# Editing a minibinder against an orchid Bet v I family protein

The target is a Bet v I/Major latex protein domain-containing protein from the orchid family, Orchidaceae.

Target sequence: MVKGSFTDESFWSVQIDRLWKARIIDGYNLLPKLLPDFISKVEIIEGDGGIGTVKKLSFTKGINGNGFVIEKIMALDRDCYLIKDTVINGGLIGPRLISYSFEHKFEKISDHSTLVKLTVEYESSDEYPLSVEEQNLLIVRMTGIMKAIEGYLHTHPTAYV

The starting design is a helical minibinder of 65 residues: DIAQEFIDSVKEFLKLTGFFGIDFEYFREAIELILQKMSKQFAYENGYTIEEAEELVRQAKEEAS

Modelled complex:
């Protein structure tokens, strides 16, 4: 059992508050609409969107009932644009990882651009940390979600203002 | 060989994206962004130019297709 961590930074041509609201605050509603071939629904199981909120994300192309993740908000600071979600069930839990979490930190670059820092912390089920390829798999999922949101915000200039 | 190892790494990444259903058109742009990051990192670490690393990625894509 090995603990590991990796980071990714990405740049998005959208104003920070719009991106934060779309991705973090309203993402449970927005994502199935923008990415119906990837996310079939997001359910709030418990909570009101603050710390302790539990969400179930169901994927459209789930494999043998493993097409979901259940995440809990462990940290949320709107003033710092920081959120940490821990996967508590589904996804990579059980076969590859004992635990893993996603921390997003948004930073304003300009009035119309945002830097997003993703930190993933995990504990593997065996003695092998995640390979670079496996890390990039997790990163590409988050990048694709953000790309879809960026596109939506560009074509809907009054959304999430 | 370092170049072949990089090609193999890119091919494995692409294979994993296919196995986990990350092959939708809108994820294609996300995959390209990740490949650019891999190329820049490889070039920096091994003394390759960005253009040389991108050529290796192109080779990996051809071999994976």
């Amino acid at each position: 059992m090995v603990k590991g961590s990796f980071t990714d930074e990405s740049f998005w041509s959208v104003q920070i508050d719009r991106l934060w609201k779309a991705r973090i605050i309203d993402g449970y509603n927005l994502l199935p609409k923008l990415l119906p071939d990837f996310i079939s629904k997001v359910e709030i199981i418990e909570g009101d969107g603050g710390i302790g909120t539990v969400k179930k994300l169901s994927f459209t192309k789930g494999i043998n009932g493993n097409g979901f993740v259940i995440e809990k908000i462990m940290a949320l600071d709107r003033d710092c644009y920081l959120i940490k979600d821990t996967v508590i069930n589904g996804g990579l839990i059980g076969p590859r990882l004992i635990s893993y979490s996603f921390e997003h930190k948004f930073e304003k670059i300009s009035d119309h651009s945002t830097l997003v820092k993703l930190t993933v912390e995990y504990e593997s089920s065996d003695e092998y940390p995640l390979s670079v390829e496996e890390q990039n798999l997790l990163i590409v999922r988050m990048t694709g979600i953000m790309k879809a949101i960026e596109g939506y915000l560009h074509t809907h200039p009054t959304a999430y203002v | 060989d370092i170049a072949q190892e990089f090609i193999d790494s890119v091919k494995e990444f692409l294979k994993l994206t296919g196995f986990f259903g990350i092959d939708f058109e809108y994820f294609r742009e996300a995959i390209e962004l990740i490949l650019q990051k891999m190329s820049k990192q490889f070039a920096y670490e091994n003394g390759y130019t960005i253009e040389e690393a991108e050529e290796l990625v192109r080779q990996a894509k051809e071999e994976a297709s």

The site combines a helical stretch of the target, from Glu133 to Lys147, with strand residues Asp8, Glu9, Ser10 and Trp12 and loop residues Leu35, Asp37, Phe38, Ile63, Asn64 and Leu92. All structures and effects on binding here are computed, not measured.

Edits always refer to the binder. Each mutant is made from, and compared with, the template: the best design so far, initially the starting one.

## S9N+K37M

How does the S9N+K37M mutant bind compared with the template?

Prediction: Far more weakly. In the template, Ser9 on helix 1 hydrogen-bonds to target Glu133, while Lys37 on helix 2 forms a salt bridge with target Asp8 and a hydrogen bond to the backbone of target Glu9. The mutant finds no reliable placement. Uncharged methionine cannot replace lysine's bonds, though either edit could contribute.

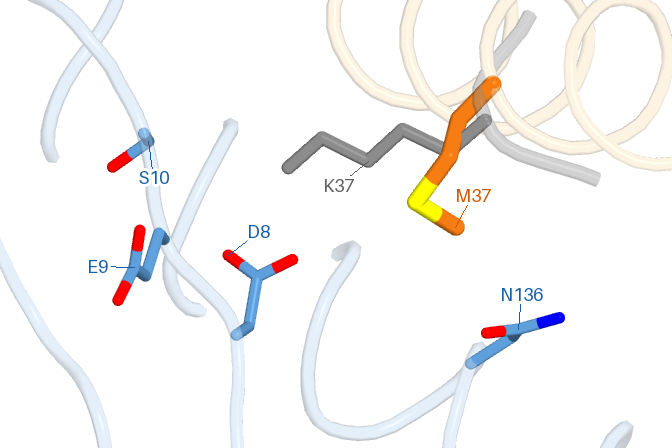
K37M near target Asp8, Glu9, Ser10 and Asn136, with the old side chain gray, the new one orange and target residues blue. Here and below, any dashes link polar atoms that lie close in one sampled model; the text counts only contacts that most of the models share.

## F27K

F27K: keep or toss?

Prediction: Toss; binding worsens. Phe27 on helix 2 rests against target Phe38, Arg141 and Gly144. Lysine only grazes target Val140, and the binder shifts position. A flexible, charged chain is probably a poor substitute for a flat ring here, especially beside a positive arginine.

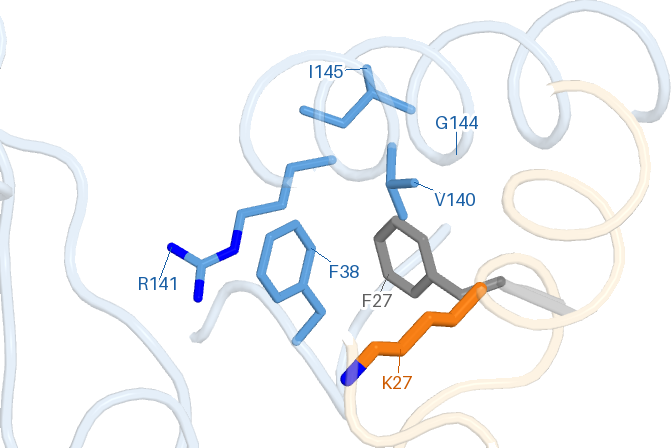
F27K with target Phe38, Val140, Arg141 and Gly144.

## T17L

Does the T17L mutant outperform the template?

Prediction: It does, and becomes the new template. Thr17 on helix 1 just brushes target Leu137; leucine lightly touches both Leu137 and Val140. Binder Phe20 also reaches target Asn64, and binder Tyr26 gains a hydrogen bond to the backbone of target Asp37. Leucine plausibly suits this nonpolar patch, and a helix, better than threonine does.

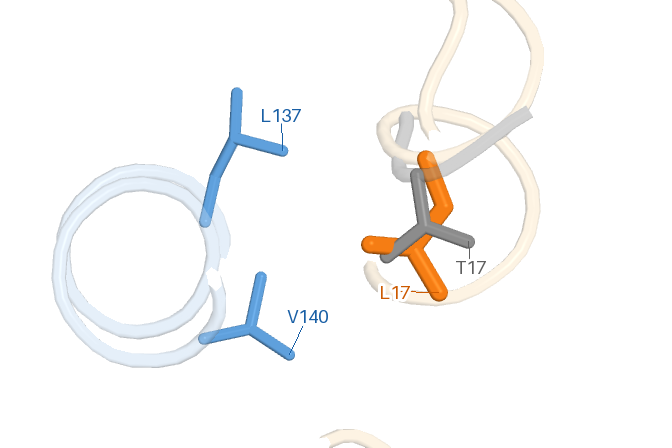
T17L with target Leu137 and Val140.

## L16A+L17M

Might the L16A+L17M mutant bind more poorly?

Prediction: Yes, poorer binding is expected. On helix 1, Leu16 lies against target Glu133 and Glu134, whereas alanine reaches only Glu133. Met17 settles against target Asn136, Leu137 and Val140, but binder Ser9 loses its hydrogen bond and binder Glu12 sits near the like-charged Glu133. These changes may outweigh the added packing; the two edits cannot be separated.

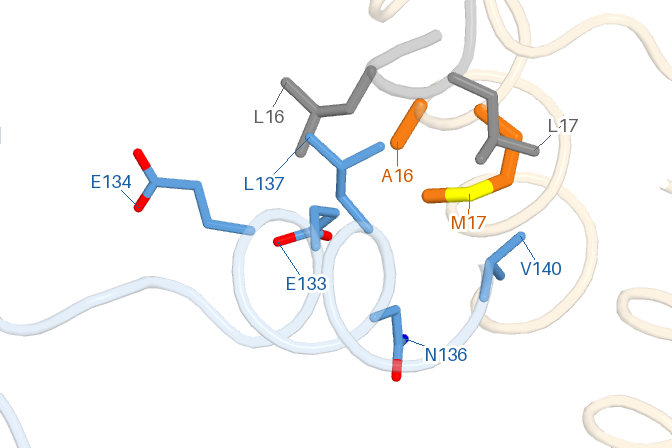
L16A+L17M with target Glu133, Glu134, Asn136, Leu137 and Val140.

## E29Q

Would ordering E29Q give me a better binder?

Prediction: No, a roughly equivalent one, so the template stays. Glu29 on helix 2 leans on target Lys147, and glutamine does likewise. The negative charge seems to add little here.

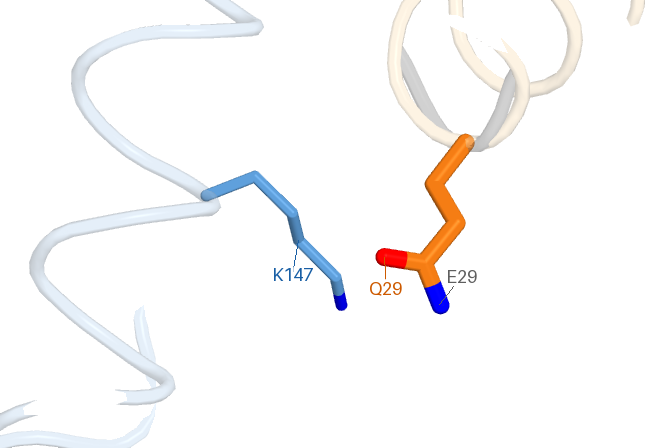
E29Q with target Lys147.

## F13P+L17V

Which binds more tightly, the F13P+L17V mutant or the template?

Prediction: The template, by a wide margin. Phe13 on helix 1 covers target Glu133 and Asn136. Proline scarcely reaches Asn136, Val17 makes no lasting contact, and the binder moves, losing Ser9's hydrogen bond. Proline lacks the backbone NH that a helix needs and may distort it, though the shorter valine could share the blame.

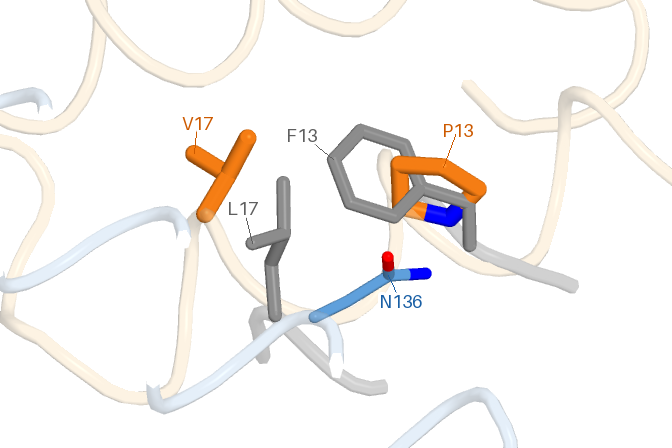
F13P+L17V near target Asn136, with the old binder laid onto the new pose.

## L16F

How does the L16F mutant's binding compare with the template's?

Prediction: It is much weaker. Phenylalanine keeps leucine's contacts with target Glu133 and Glu134 and adds Leu137. However, binder Ser9 and Phe13 both lose their hold on Glu133. The bulkier ring may push helix 1 out of its preferred seat.

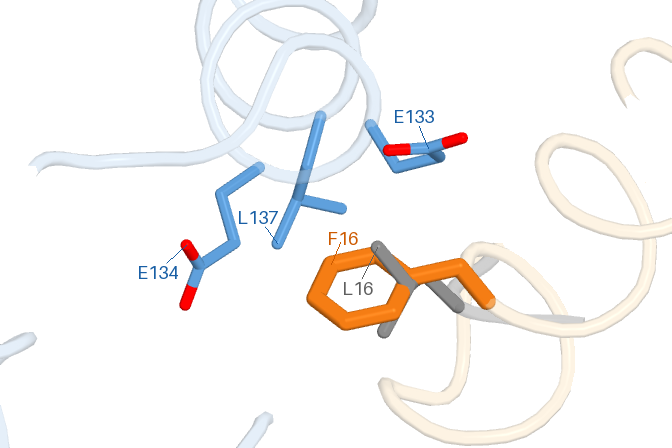
L16F with target Glu133, Glu134 and Leu137.

## F20L

Is F20L one to keep or to toss?

Prediction: Toss; binding weakens. Phe20 on helix 1 spans target Asn64 and Leu137, while leucine reaches only Leu137. Other helix 1 residues close in on Leu137, but binder Ile22, in the following loop, leaves target Arg141, and binder Tyr26 loses its hydrogen bond. An aromatic ring's reach seems useful here.

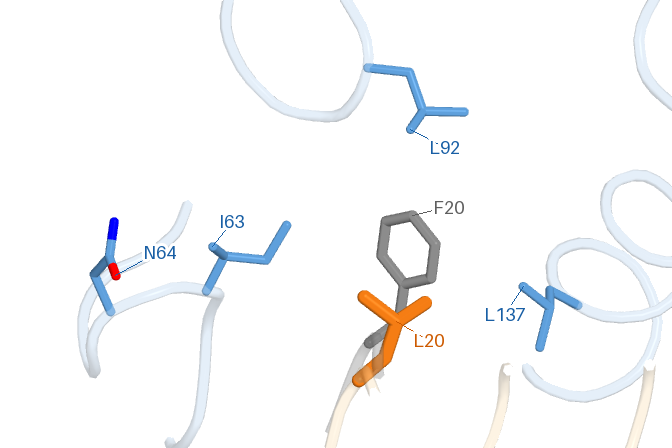
F20L with target Ile63, Asn64, Leu92 and Leu137.

## K37Q

Is it fair to say that K37Q improves on the template?

Prediction: No; it underperforms badly. Glutamine holds no steady contact, so both the salt bridge to target Asp8 and the hydrogen bond to target Glu9's backbone vanish. This single edit suggests that the acidic strand needs lysine's charge and length, and that polarity alone is insufficient.

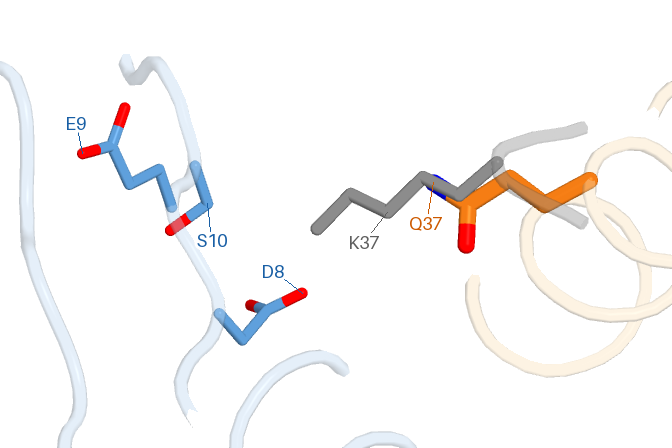
K37Q with target Asp8, Glu9 and Ser10.

## F27P

Could F27P weaken binding?

Prediction: Yes, weaker binding is likely. Proline retains the contact with target Gly144 but gives up target Phe38. Binder Tyr26 rearranges, leaving target Leu35 for Val140 and a hydrogen bond to Arg141. As with lysine, losing the ring probably hurts, and proline may also strain helix 2.

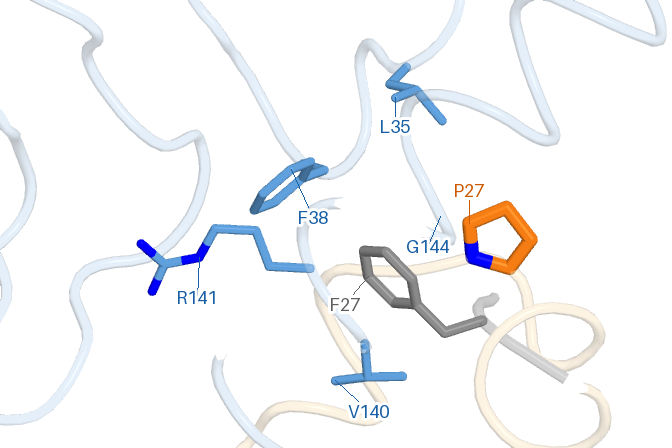
F27P with target Leu35, Phe38, Val140, Arg141 and Gly144.

## F19E

Would I get a better binder by ordering F19E?

Prediction: Yes, a better one, and it takes over as the template, carrying Leu17 along. Neither phenylalanine nor glutamate at this helix 1 position touches the target consistently, so the contacts do not explain the gain.

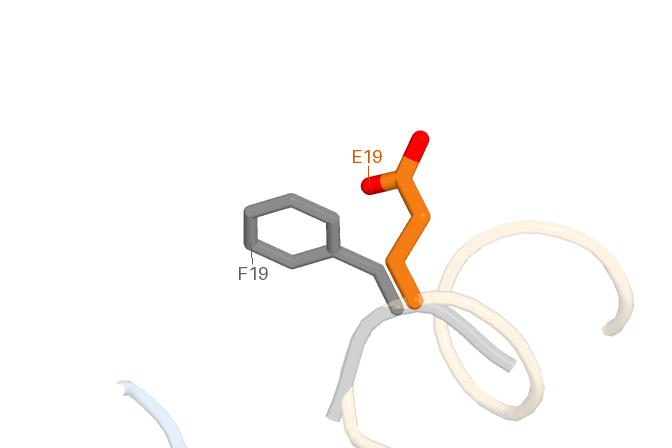
F19E, with no target residue close enough to draw.

## E32D

Between the E32D mutant and the template, which binds more tightly?

Prediction: Neither; they look about equivalent, and the template stands. The edit shortens an acidic helix 2 side chain that has no regular target contact before or after. Binder Phe20 picks up target Leu92 without evident benefit.

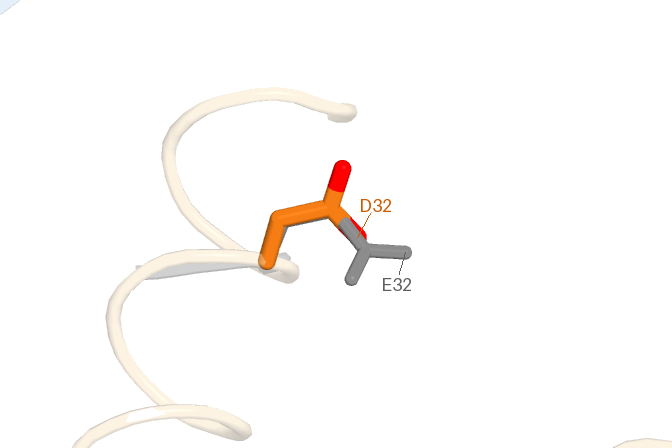
E32D, with no target residue within drawing range.

## Y26E+E29S

How does Y26E+E29S bind relative to the template?

Prediction: Much as the template does, so it is not adopted. Tyr26 on helix 2 lies against target Leu35, Asp37 and Phe38 and hydrogen-bonds to Asp37's backbone. Glutamate gives this up and brings a like charge near Asp37, while Ser29 still meets target Lys147. The contacts would suggest a loss; tyrosine may be dispensable, or serine may compensate.

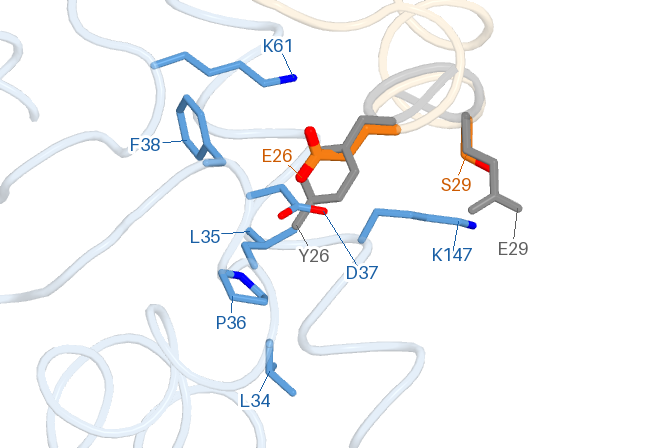
Y26E+E29S with target Leu35, Asp37, Phe38 and Lys147.

## F13N+K37Y

F13N+K37Y: keep or toss, binding-wise?

Prediction: Toss; binding worsens sharply. No dependable bound arrangement emerges. The template's Phe13 contacts with target Glu133 and Asn136 are entrusted to a small polar residue, and tyrosine cannot form Lys37's salt bridge with target Asp8. K37Q suggests that losing lysine could suffice, but asparagine's share is unknown.

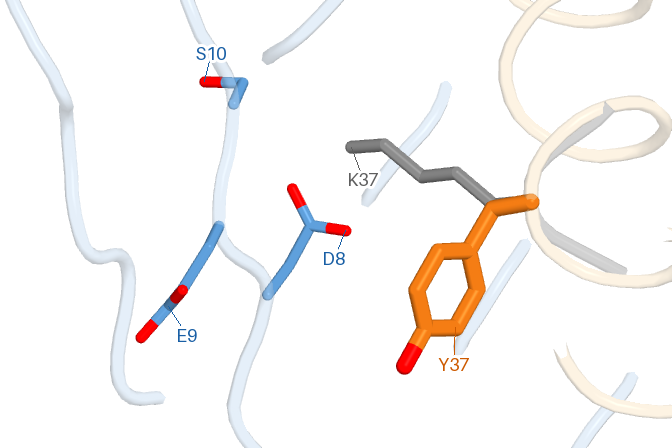
K37Y near target Asp8, Glu9 and Ser10, with the mutant laid onto the earlier design's pose.

## F13M

Does F13M bind the target better than the template does?

Prediction: No; it falls short. Methionine touches target Glu133 and Asn136 just as phenylalanine does, and binder Leu17 and Phe20 even gain packing. The contacts leave the decline unexplained, though a rigid ring may fill this space better than a flexible chain.

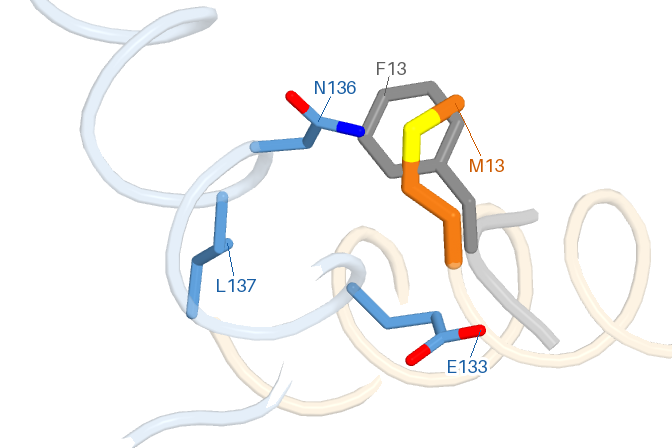
F13M with target Glu133, Asn136 and Leu137.

## L17Y

Should I expect poorer binding from L17Y?

Prediction: Yes, it should bind less well. Tyrosine presses on target Leu137 and Val140, which leucine only brushes. Meanwhile, binder Ile22 leaves target Arg141, and binder Tyr26 loses target Leu35 and its hydrogen bond to target Asp37. The large ring may gain local contact by unsettling its neighbours.

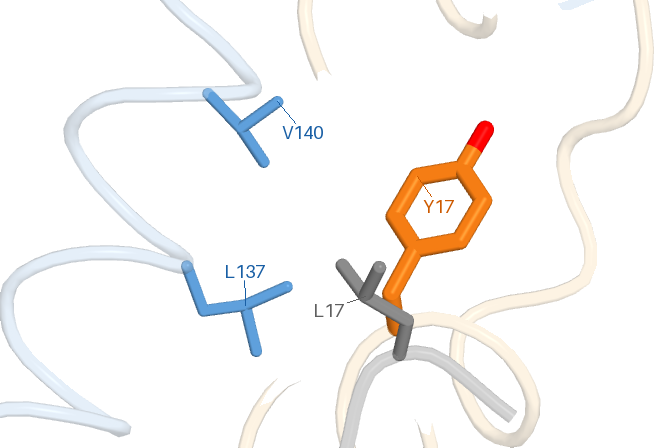
L17Y with target Leu137 and Val140.

## Y26L+L33M

Would ordering Y26L+L33M give me a better binder than I have now?

Prediction: Yes, and both edits join Leu17 and Glu19 in the template. Leu26 stays against target Asp37 and Phe38, without tyrosine's hydrogen bond or its contact with target Leu35. Further along helix 2, Leu33 meets only target Thr143, while the longer methionine also reaches target Trp12. Sulfur against an aromatic ring is often favorable, but neither edit is tested alone.

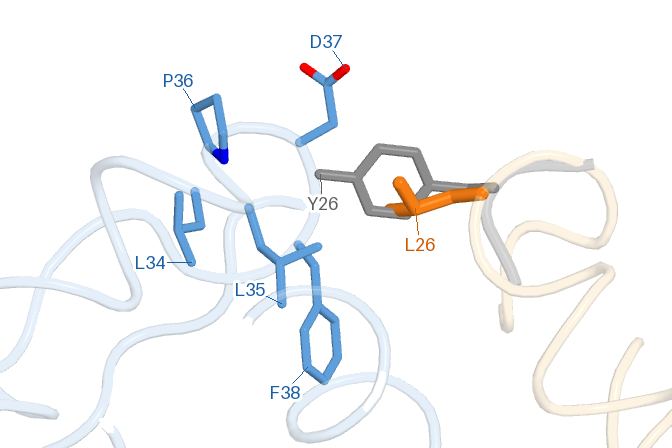
Y26L with target Leu35, Pro36, Asp37 and Phe38.

## I50L

Which is the tighter binder, I50L or the template?

Prediction: Neither has a clear edge, and the template is retained. Position 50 lies on helix 3, where neither isoleucine nor the similarly sized leucine engages the target steadily.

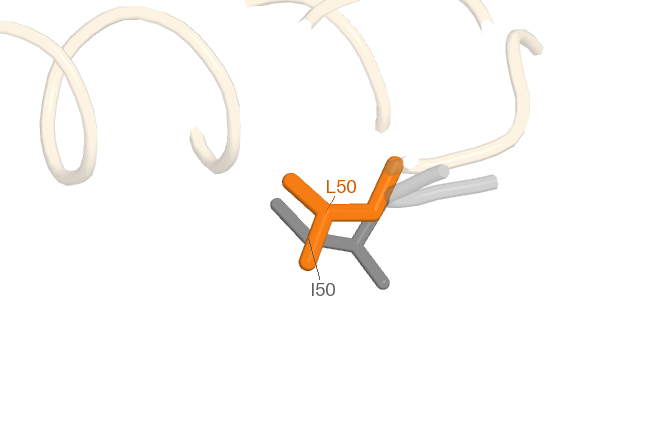
I50L, with no target residue near enough to show.

## F20Y

How does the F20Y mutant bind compared with the template?

Prediction: About equally well, leaving the template unchanged. Phe20 now sits against target Leu92 and Leu137, and tyrosine keeps both contacts. Together with F20L, this suggests that the ring matters and an added hydroxyl is tolerated.

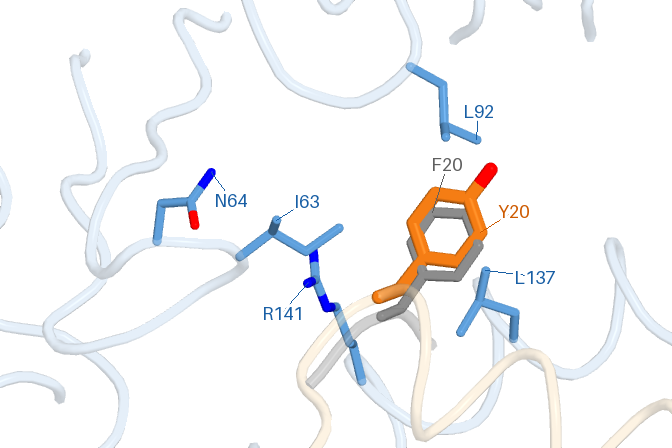
F20Y with target Ile63, Asn64, Leu92, Leu137 and Arg141.

## The best design

The best design carries T17L+F19E+Y26L+L33M. It is predicted to bind far better than the starting design, with a confidently modelled interface.

Final sequence: DIAQEFIDSVKEFLKLLGEFGIDFELFREAIEMILQKMSKQFAYENGYTIEEAEELVRQAKEEAS

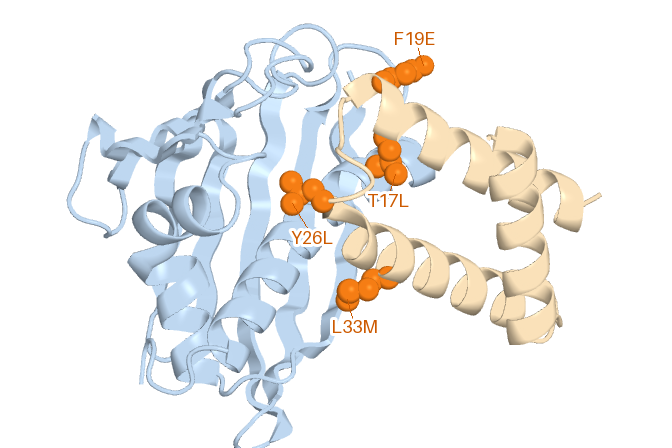
The whole final complex, with the target pale blue, the binder pale orange and side chains that differ from the start as orange spheres.

## What this target wants from a binder

The predictions favor polar anchors flanking well-fitted nonpolar side chains. Binder Lys37 pairs with target Asp8, and every mutant lacking it fares far worse. Binder Ser9 hydrogen-bonds to target Glu133; it is never edited alone, but several mutants predicted to be weaker lose that bond.

On helix 1, the preferred residues are phenylalanine at 13 against target Glu133 and Asn136, leucine at 16 against Glu133 and Glu134, leucine at 17 against Val140, and phenylalanine or tyrosine at 20 against Leu92 and Leu137. Glutamate is favored over phenylalanine at 19, for reasons the contacts do not reveal.

On helix 2, the predictions favor Phe27 against target Phe38 and Gly144, and Leu26 and Met33 as a pair, reaching target Phe38 and Trp12 respectively. Binder Ile22, Ala30 and Ile34 also rest on the target helix, but their alternatives are untested. Binder positions 29, 32 and 50 tolerate the substitutions tried.

The predictions argue against removing the charge at 37, putting aromatic rings at 16 or 17, taking them from 13, 20 or 27, and introducing proline into the contacting helices. Extra contact at one position is no guarantee of better predicted binding, particularly when it displaces contacts elsewhere.